# Substitutions in a nanobody against a MobA-like protein

The target is a MobA-like NTP transferase domain-containing protein from Salinisphaera, possibly a single domain of it. The site combines small nonpolar side chains on helices with loops that offer backbone groups and charged residues.

Target sequence: MTSTAASDRNWVAVVLAGDRGPNDPVARAAGARCKAMVDVAGRPLLGRVLDTLAVCDEITECRVVGPGADIVAANPALGALIEAAGARWIEPGASPVASALAALDTVEPGRPVLITTADHALLTPRMVATMCRSGAGLDLGVGLIDYARVHSAYPDSRRTTTRLGARAFCGCNLFALYRPAGRTLVERWRRVENERKHPARIVAGMLGWTALARYALRALPLEAAFAGLSKRHDLRAGPVLLDEPNAAIDVDSVADLRQVEAILRDGR

Starting nanobody (VHH) sequence: QLQLVESGGGLVQAGGSLRLSCTASGSTWKMGWFRQGPGKEREFVAVIHVGTGATYYVDSVKGRFTISRDNAKNTLYLQMNSLKSEDTAVYYCAASDLANRRSEYWGKGTRVTVSS

Structure prediction before any mutation:
């Protein structure tokens, strides 16, 4: 409840929570039954994401896609966590895109959707507000942060970046579907969903070979990349620039977990 | 339809404490406090999610104010400590109906005056 102008109180949050259970490397290292239940400074990893979404004015419904039914059944505390948040559990698909589409199929057409991941432990209400409120005229917004901001805050941290012209950007695992046409780009993301560490392959798959040549010559700045994406896919895609360095941080490794716990200890 | 009734406002010296209460007539999804100071627009103070107990505060009150809820009494509280003159405002309770999470209901407000 952040504003008297609450006309945007209709968002559905989708949290991608694909999980290998106890075989996940982060879960194994932490002695947890699944990654979603890994303790992060006294709260399960998934619980932190759900807590943030729960206090966002923009978010009125939440879908949690995964872990699989067998993992949920074996972990009653996980089911209780989802229920306490008032979230709806969705059976995951075989891939992140399949899971996102499964959740979108449960949402009334025309409702805007915010997609994030269960390992975004440092998600804040301000990040969510920026995603939901900054996409005027777009069908789909992609949350990005300038790598310079991340490097300034965390000089020793290595992050996957995409160089677009003279600047480099980090993904933030935040995607906003403002209108139904945005679903088409989610469907087409399947082409590159396993290539997130290979920016050139993403450019080729989503934007084509002419854009790849411009990318290789550092002649494809952020605005041109999204203009090309929009034209090629016949929709309005754009970046949503976040300014909190923590937006680039998720928990994919034990090192990430240690970093997140250090940040939470210091930031209070 | 959801009725919200605030109480607990009053006059207090700077550095003092007050506890605001807000009773809801039905089941709620989220509850929160807003305030409107003299000549200012209404601003967010704090929110609590009923199901999880998750809370969030505006930076200016963090560490000084505590939002809480008594589920059995369906009552929201705001414990305000270390009050400052800039905390002088009419405080409004707000809530969303559990059955319609997009709904927004407001109380009539309770006045808090912090004197120096």
């Amino acid at each position: 409840m952040t504003s008297t102008a609450a006309s945007d109180r209709n968002w559905v949050a989708v949290v991608l929570a694909g999980d290998r259970g106890p075989n996940d490397p982060v879960a194994r290292a932490a002695g947890a039954r699944c990654k979603a239940m890994v303790d992060v400074a006294g709260r399960p990893l998934l619980g932190r994401v759900l807590d943030t979404l729960a206090v966002c004015d923009e978010i009125t419904e939440c879908r949690v896609v995964g872990p699989g039914a067998d993992i949920v059944a074996a972990n009653p505390a996980l089911g209780a966590l989802i229920e306490a948040a008032g979230a709806r559990w969705i059976e995951p698909g075989a891939s992140p895109v399949a899971s996102a589409l499964a959740a979108l199929d449960t949402v009334e057409p025309g409702r805007p959707v915010l997609i994030t991941t269960a390992d975004h432990a440092l998600l804040t209400p301000r990040m969510v507000a920026t995603m939901c409120r900054s996409g005027a005229g777009l069908d789909l917004g992609v949350g990005l942060i300038d790598y310079a901001r991340v490097h300034s805050a965390y000089p020793d941290s290595r992050r996957t970046t995409t160089r677009l012209g003279a600047r480099a950007f980090c993904g933030c695992n935040l995607f906003a579907l403002y209108r139904p046409a945005g679903r088409t780009l989610v469907e087409r993301w399947r082409r590159v969903e396993n290539e997130r560490k290979h920016p050139a392959r993403i450019v080729a798959g989503m934007l084509g070979w002419t854009a790849l040549a411009r990318y290789a010559l550092r002649a494809l700045p952020l605005e041109a990349a999204f203009a090309g994406l929009s034209k090629r896919h016949d929709l309005r895609a754009g970046p949503v620039l976040l300014d909190e360095p923590n937006a680039a941080i998720d928990v994919d490794s034990v090192a990430d977990l240690r970093q997140v716990e250090a940040i939470l200890r210091d930031g209070r | 339809q959801l009725q919200l009734v605030e109480s607990g406002g009053g006059l207090v010296q700077a550095g003092g404490s007050l506890r605001l209460s807000c009773t809801a007539s039905g089941s709620t999804w989220k509850m929160g406090w807003f305030r409107q100071g003299p000549g200012k627009e209404r601003e967010f103070v704090a929110v609590i999610h009923v199901g999880t107990g998750a809370t969030y505060y505006v930076d200016s009150v963090k560490g000084r104010f505590t939002i809480s809820r008594d589920n059995a009494k369906n009552t929201l509280y705001l414990q305000m400590n270390s009050l400052k003159s800039e905390d002088t405002a009419v405080y409004y309770c707000a809530a969303s109906d559990l059955a319609n999470r997009r709904s927004e209901y407001w109380g009539k407000g309770t006045r808090v005056t912090v004197s120096s």

All structures and binding outcomes here are computed predictions, and none is measured in an experiment. Residues are numbered sequentially along each chain, without an antibody numbering scheme.

In the starting model, binder K30 hydrogen-bonds to the backbone of target A54 and C56. Binder V47, H49, T52, A54 and Y56 cover a helical patch made of target D51, A54, V55, A84, A85 and P125. Binder S96 and R101 to S103 meet the target's loops around R9, T60 and G86. Each mutant is made from, and compared with, the best design so far, called the reference.

## H49L

Problem: Is H49L predicted to favour binding or disfavour it?

Solution: It strongly disfavours predicted binding and is discarded. Binder H49 rests against target A54 and A85, whereas the leucine mutant cannot be placed reliably. Leucine might seem a natural partner for alanines, so the result suggests that histidine's shape or polarity matters.

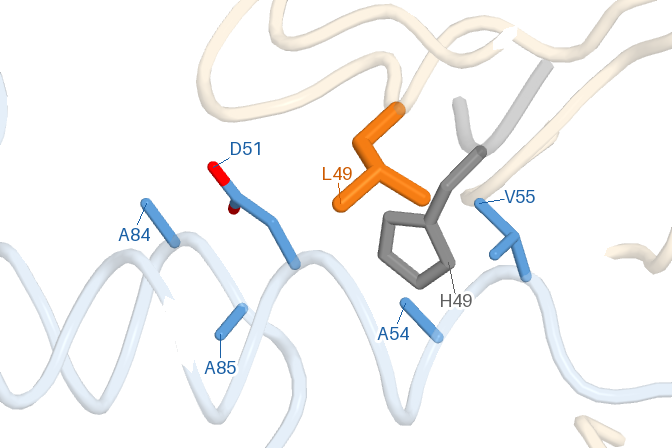
H49L beside target D51, A54, V55, A84 and A85, with the old side chain grey, the new one orange and target residues blue. Dashes in these pictures mark polar contacts in a single prediction; the text counts only contacts that most of the models share.

## K30E

Problem: Which direction does computed binding move with K30E?

Solution: Steeply downward in the model, so the reference stands. Binder K30 donates hydrogen bonds to the backbone of target A54 and C56. Glutamate cannot donate such bonds and would repel carbonyl oxygens, which may explain why no dependable pose emerges.

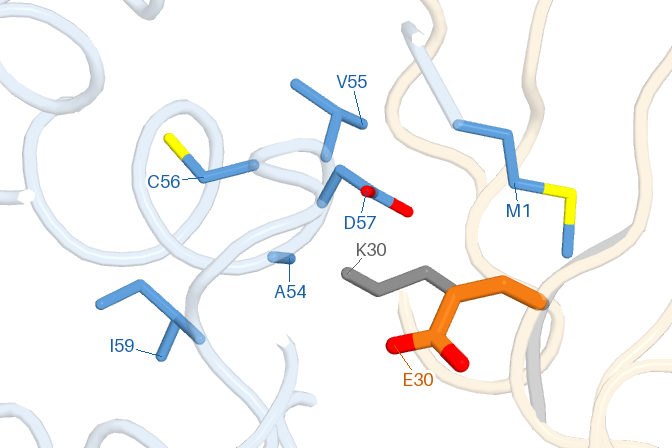
K30E laid onto the reference pose, near target A54, C56 and D57.

## G51A

Problem: Would G51A likely compromise the binder's hold on the target?

Solution: Yes, the predicted hold is far weaker, and glycine stays. Binder G51 only grazes target A84, yet adding a methyl group leaves the binder's placement uncertain. That faint contact does not explain the loss.

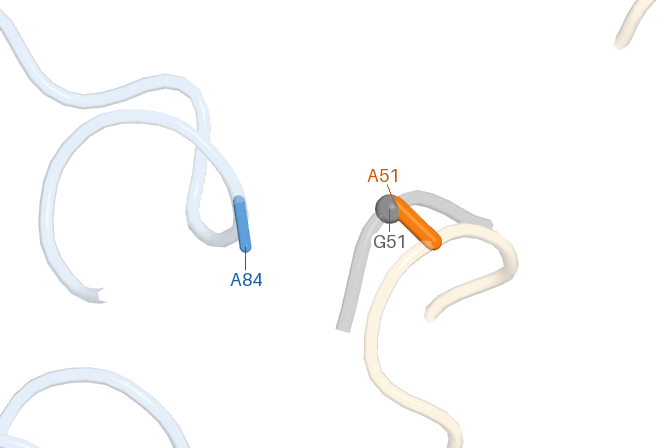
G51A beside target A84.

## G51Y

Problem: Does G51Y favour or disfavour modelled binding?

Solution: It heavily disfavours modelled binding and is dropped. The light touch of binder G51 on target A84 gives way to a complex with no trustworthy arrangement. Again, the contacts offer no clear cause.

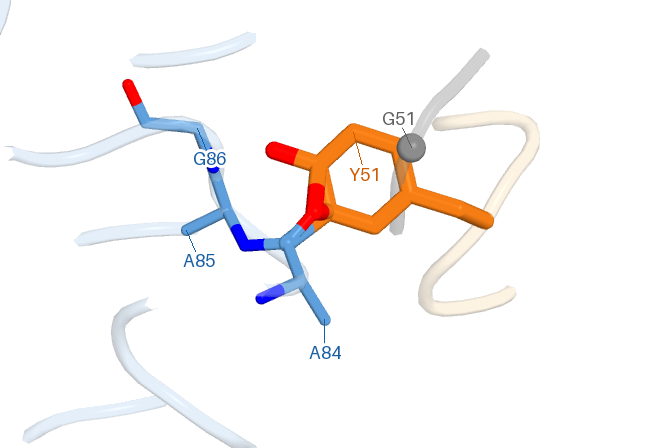
G51Y with target A84, A85 and G86.

## K30R

Problem: Which way is binding expected to move with K30R?

Solution: Upward, by prediction, and this mutant becomes the reference. Binder R30 keeps lysine's hydrogen bonds to the backbone of target A54 and C56 and also reaches that of I59. Arginine's broad guanidinium group can donate to several carbonyls at once, which plausibly outweighs the like charge of nearby target R9.

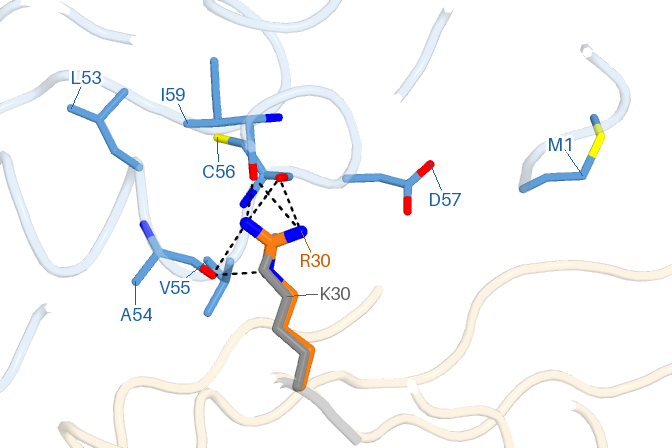
K30R among target L53, A54, V55, C56, D57 and I59.

## R30H

Problem: Would R30H be expected to loosen the binder's grip?

Solution: Yes, the expected grip is much poorer, so arginine remains. Binder R30 bonds to the backbone of target A54, C56 and I59, while the histidine mutant has no reliable pose. Histidine is probably too short to span those groups.

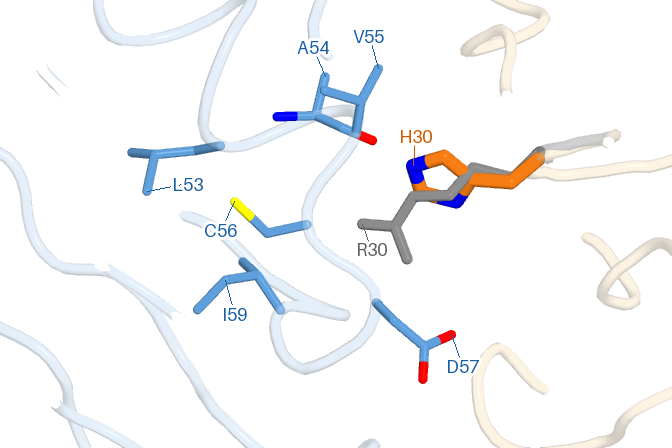
R30H overlaid on the reference pose, with target A54, C56 and I59.

## H49F

Problem: Does H49F help or hinder predicted binding?

Solution: It greatly hinders predicted binding and is not kept. The fit of binder H49 against target A54 and A85 is replaced by an uncertain placement. A flat ring alone seems insufficient: since leucine also fails, histidine's particular size or polar nitrogens may be needed.

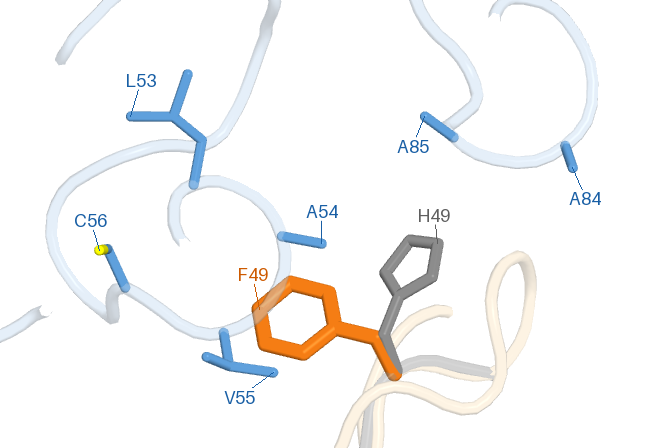
H49F laid onto the reference pose, near target A54, V55, A84 and A85.

## R101G

Problem: Where does R101G take modelled binding?

Solution: Far downward in the model, and the reference is unchanged. Binder R101 only brushes target R9, T60 and G86 in this reference, yet the mutant cannot be positioned with confidence. These contacts do not account for the drop, though glycine might make the binder's loop too flexible.

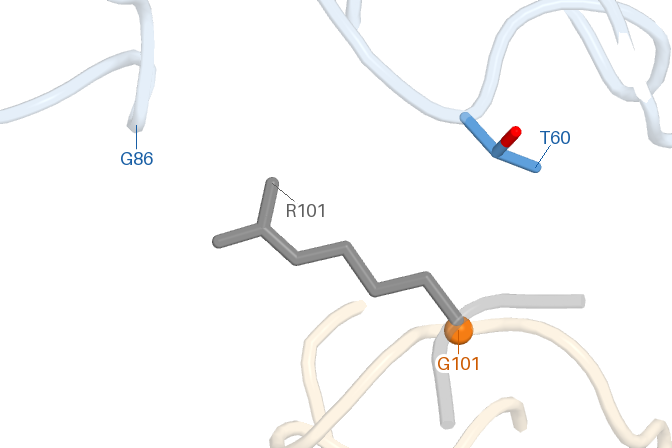
R101G superimposed on the reference pose, with target T60 and G86.

## E104R

Problem: Would E104R likely compromise the hold on the target?

Solution: Unlikely; the hold is predicted to tighten, and K30R/E104R becomes the reference. Binder E104 lies against target R9 and forms a salt bridge with it. R104 still lies against R9, despite their like charges, and makes its salt bridge with target D57 instead. Elsewhere, binder R102 loses a hydrogen bond to target N10. The new pairing with D57 appears to be worth more than these costs.

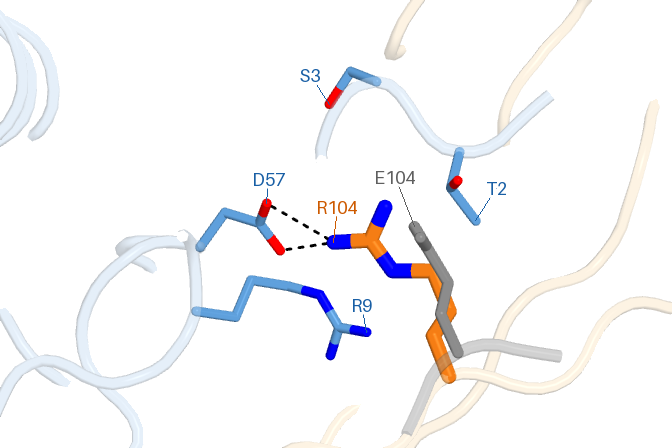
E104R with target T2, S3, R9 and D57.

## R30I

Problem: Is R30I computed to favour binding or disfavour it?

Solution: It sharply disfavours computed binding, so R30 is retained. Isoleucine's side chain cannot reproduce arginine's hydrogen bonds to the backbone of target A54, C56 and I59, and no convincing pose is found. Every variant at binder position 30 fits a need for a long, positively charged donor.

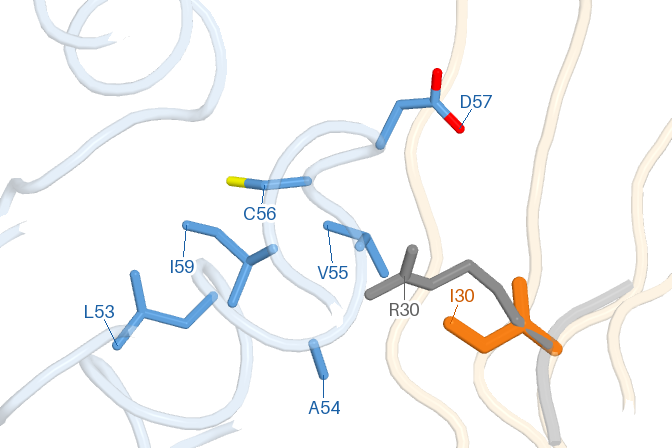
R30I laid onto the reference pose, beside target A54, C56 and I59.

## Y56N

Problem: Which direction does predicted binding move with Y56N?

Solution: Nowhere; the prediction stays roughly flat, and the reference keeps tyrosine. Binder N56 sits against target V55 and P125 as Y56 does, and binder F34 gains contact with target T4. The aromatic ring seems dispensable when a smaller residue reaches the same surface.

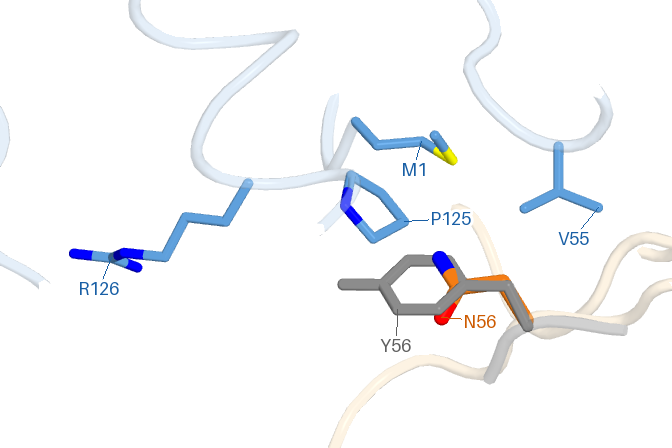
Y56N with target M1, V55, P125 and R126.

## G51N

Problem: Is G51N likely to weaken the binder's hold?

Solution: Unlikely; the modelled hold is about the same, and the substitution is not adopted. Where glycine skims target A84, binder N51 nestles against it and hydrogen-bonds to its backbone, while binder T52 loses contact with target A85. A side chain can therefore fit here. The new bond may repay a cost that alanine and tyrosine leave unpaid.

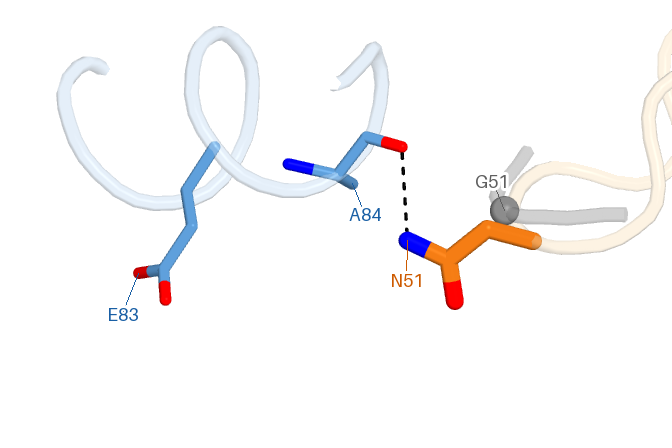
G51N beside target E83 and A84.

## R101P

Problem: Does R101P favour or disfavour predicted binding?

Solution: Neither, it seems from the model, so R101 stays. In the current reference, binder R101 hydrogen-bonds to the backbone of target G86, whereas proline only lightly meets target R9 and T60. Binder F34 gains contact with target T4, and binder R102 regains its bond to target N10. With proline tolerated and glycine not, loop shape may matter more than charge here.

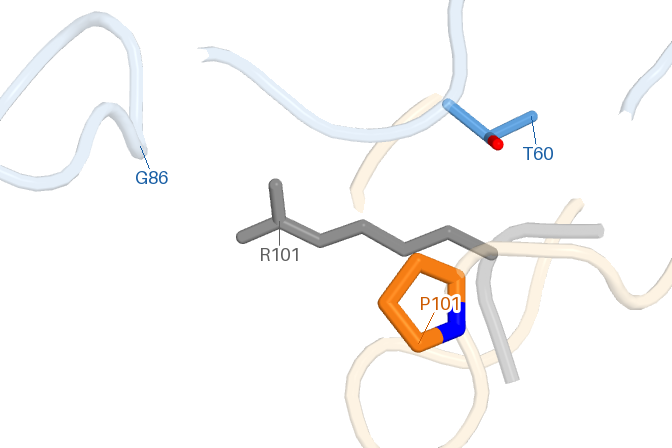
R101P with target T60 and G86.

## T52P

Problem: Which way does T52P shift computed binding?

Solution: Computed binding falls a long way, and threonine is kept. Binder T52 rests on target A84 and A85, but the proline mutant finds no dependable placement. Proline restricts the backbone and removes its amide hydrogen, which could distort this binder loop.

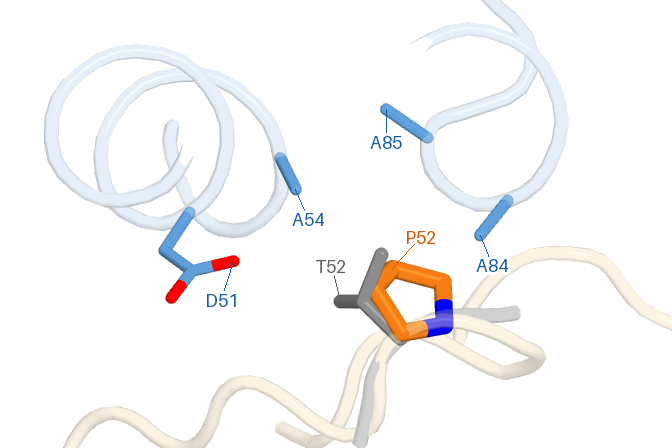
T52P overlaid on the reference pose, near target D51, A54, A84 and A85.

## R102P

Problem: Would R102P likely compromise the binder's grip?

Solution: Yes, the predicted grip weakens, and the mutant is set aside. Binder P102 preserves the backbone hydrogen bond to target R9 and the packing against T60, but loses arginine's contact with target N10. Removing a like charge near target R111 apparently does not compensate, nor does new packing of binder R101 against T60.

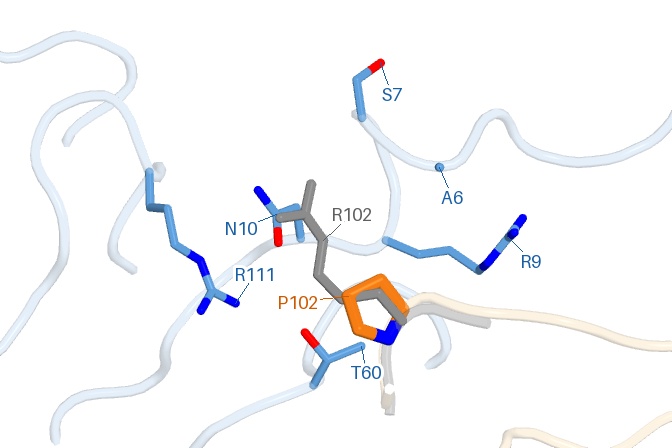
R102P among target R9, N10, T60 and R111.

## G51Y on the K30R/E104R reference

Problem: In this background, does G51Y favour or disfavour modelled binding?

Solution: It again strongly disfavours modelled binding and is rejected. This time there is a pose to inspect: binder Y51 makes only glancing contact with target A84, as glycine does, and binder D59 gains a salt bridge with target R126. These contacts leave the loss unexplained.

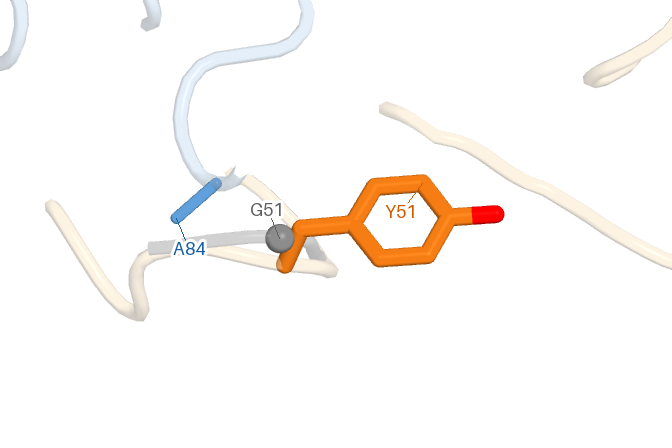
G51Y next to target A84.

## S103T

Problem: Which direction is binding predicted to move with S103T?

Solution: Predicted binding stays about level, so serine remains. The backbone hydrogen bond between binder S103 and target R9 fades to a slight touch with threonine, while binder R101 gains packing against target T60. The changes may roughly cancel.

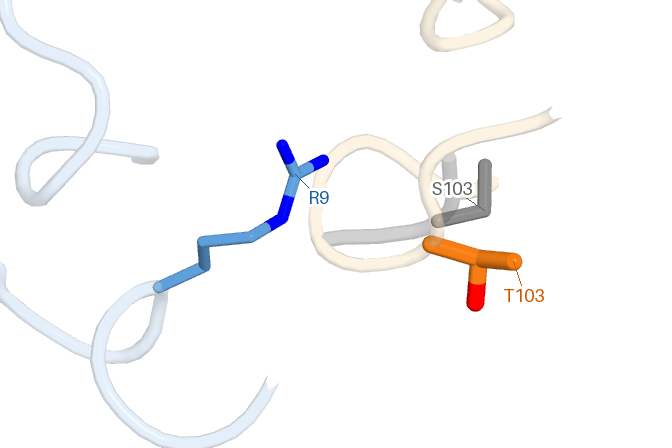
S103T beside target R9.

## The resulting design

The best design is K30R/E104R. It is predicted to bind far better than the starting nanobody, and its interface is modelled with confidence.

Final sequence: QLQLVESGGGLVQAGGSLRLSCTASGSTWRMGWFRQGPGKEREFVAVIHVGTGATYYVDSVKGRFTISRDNAKNTLYLQMNSLKSEDTAVYYCAASDLANRRSRYWGKGTRVTVSS

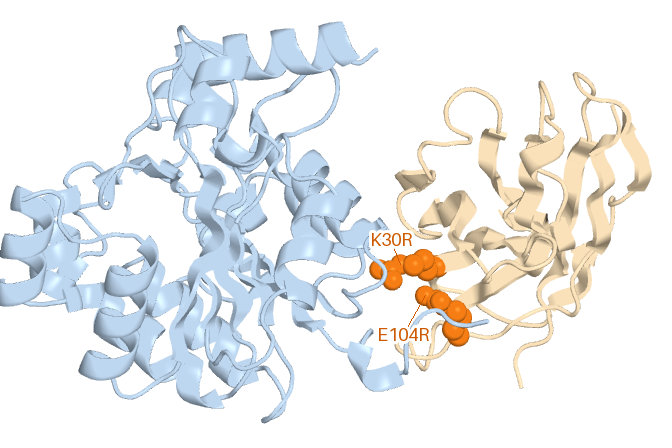
The whole final complex, with the target pale blue, the binder pale orange and the K30R/E104R side chains as orange spheres.

## What this target wants from a binder

The predictions favour a long, positive hydrogen-bond donor at binder position 30, where arginine reaches the backbone of target A54, C56 and I59. They also favour arginine over glutamate at binder position 104, pairing with target D57 even beside the positive target R9.

On the helical patch, the models favour keeping binder H49 against target A54 and A85, and binder T52 against target A84 and A85. Among the loops, they prefer arginine to proline at binder position 102, where it lies against target N10 and T60. There is some latitude elsewhere in the binder: G51N, Y56N, R101P and S103T are each tolerated singly, without a clear gain.

The predictions argue against acidic, short or nonpolar residues at binder position 30, leucine or phenylalanine at 49, alanine or tyrosine at 51, proline at 52 or 102, and glycine at 101. Although the target's helical patch is rich in alanine, none of the more hydrophobic substitutions tried against it improves predicted binding.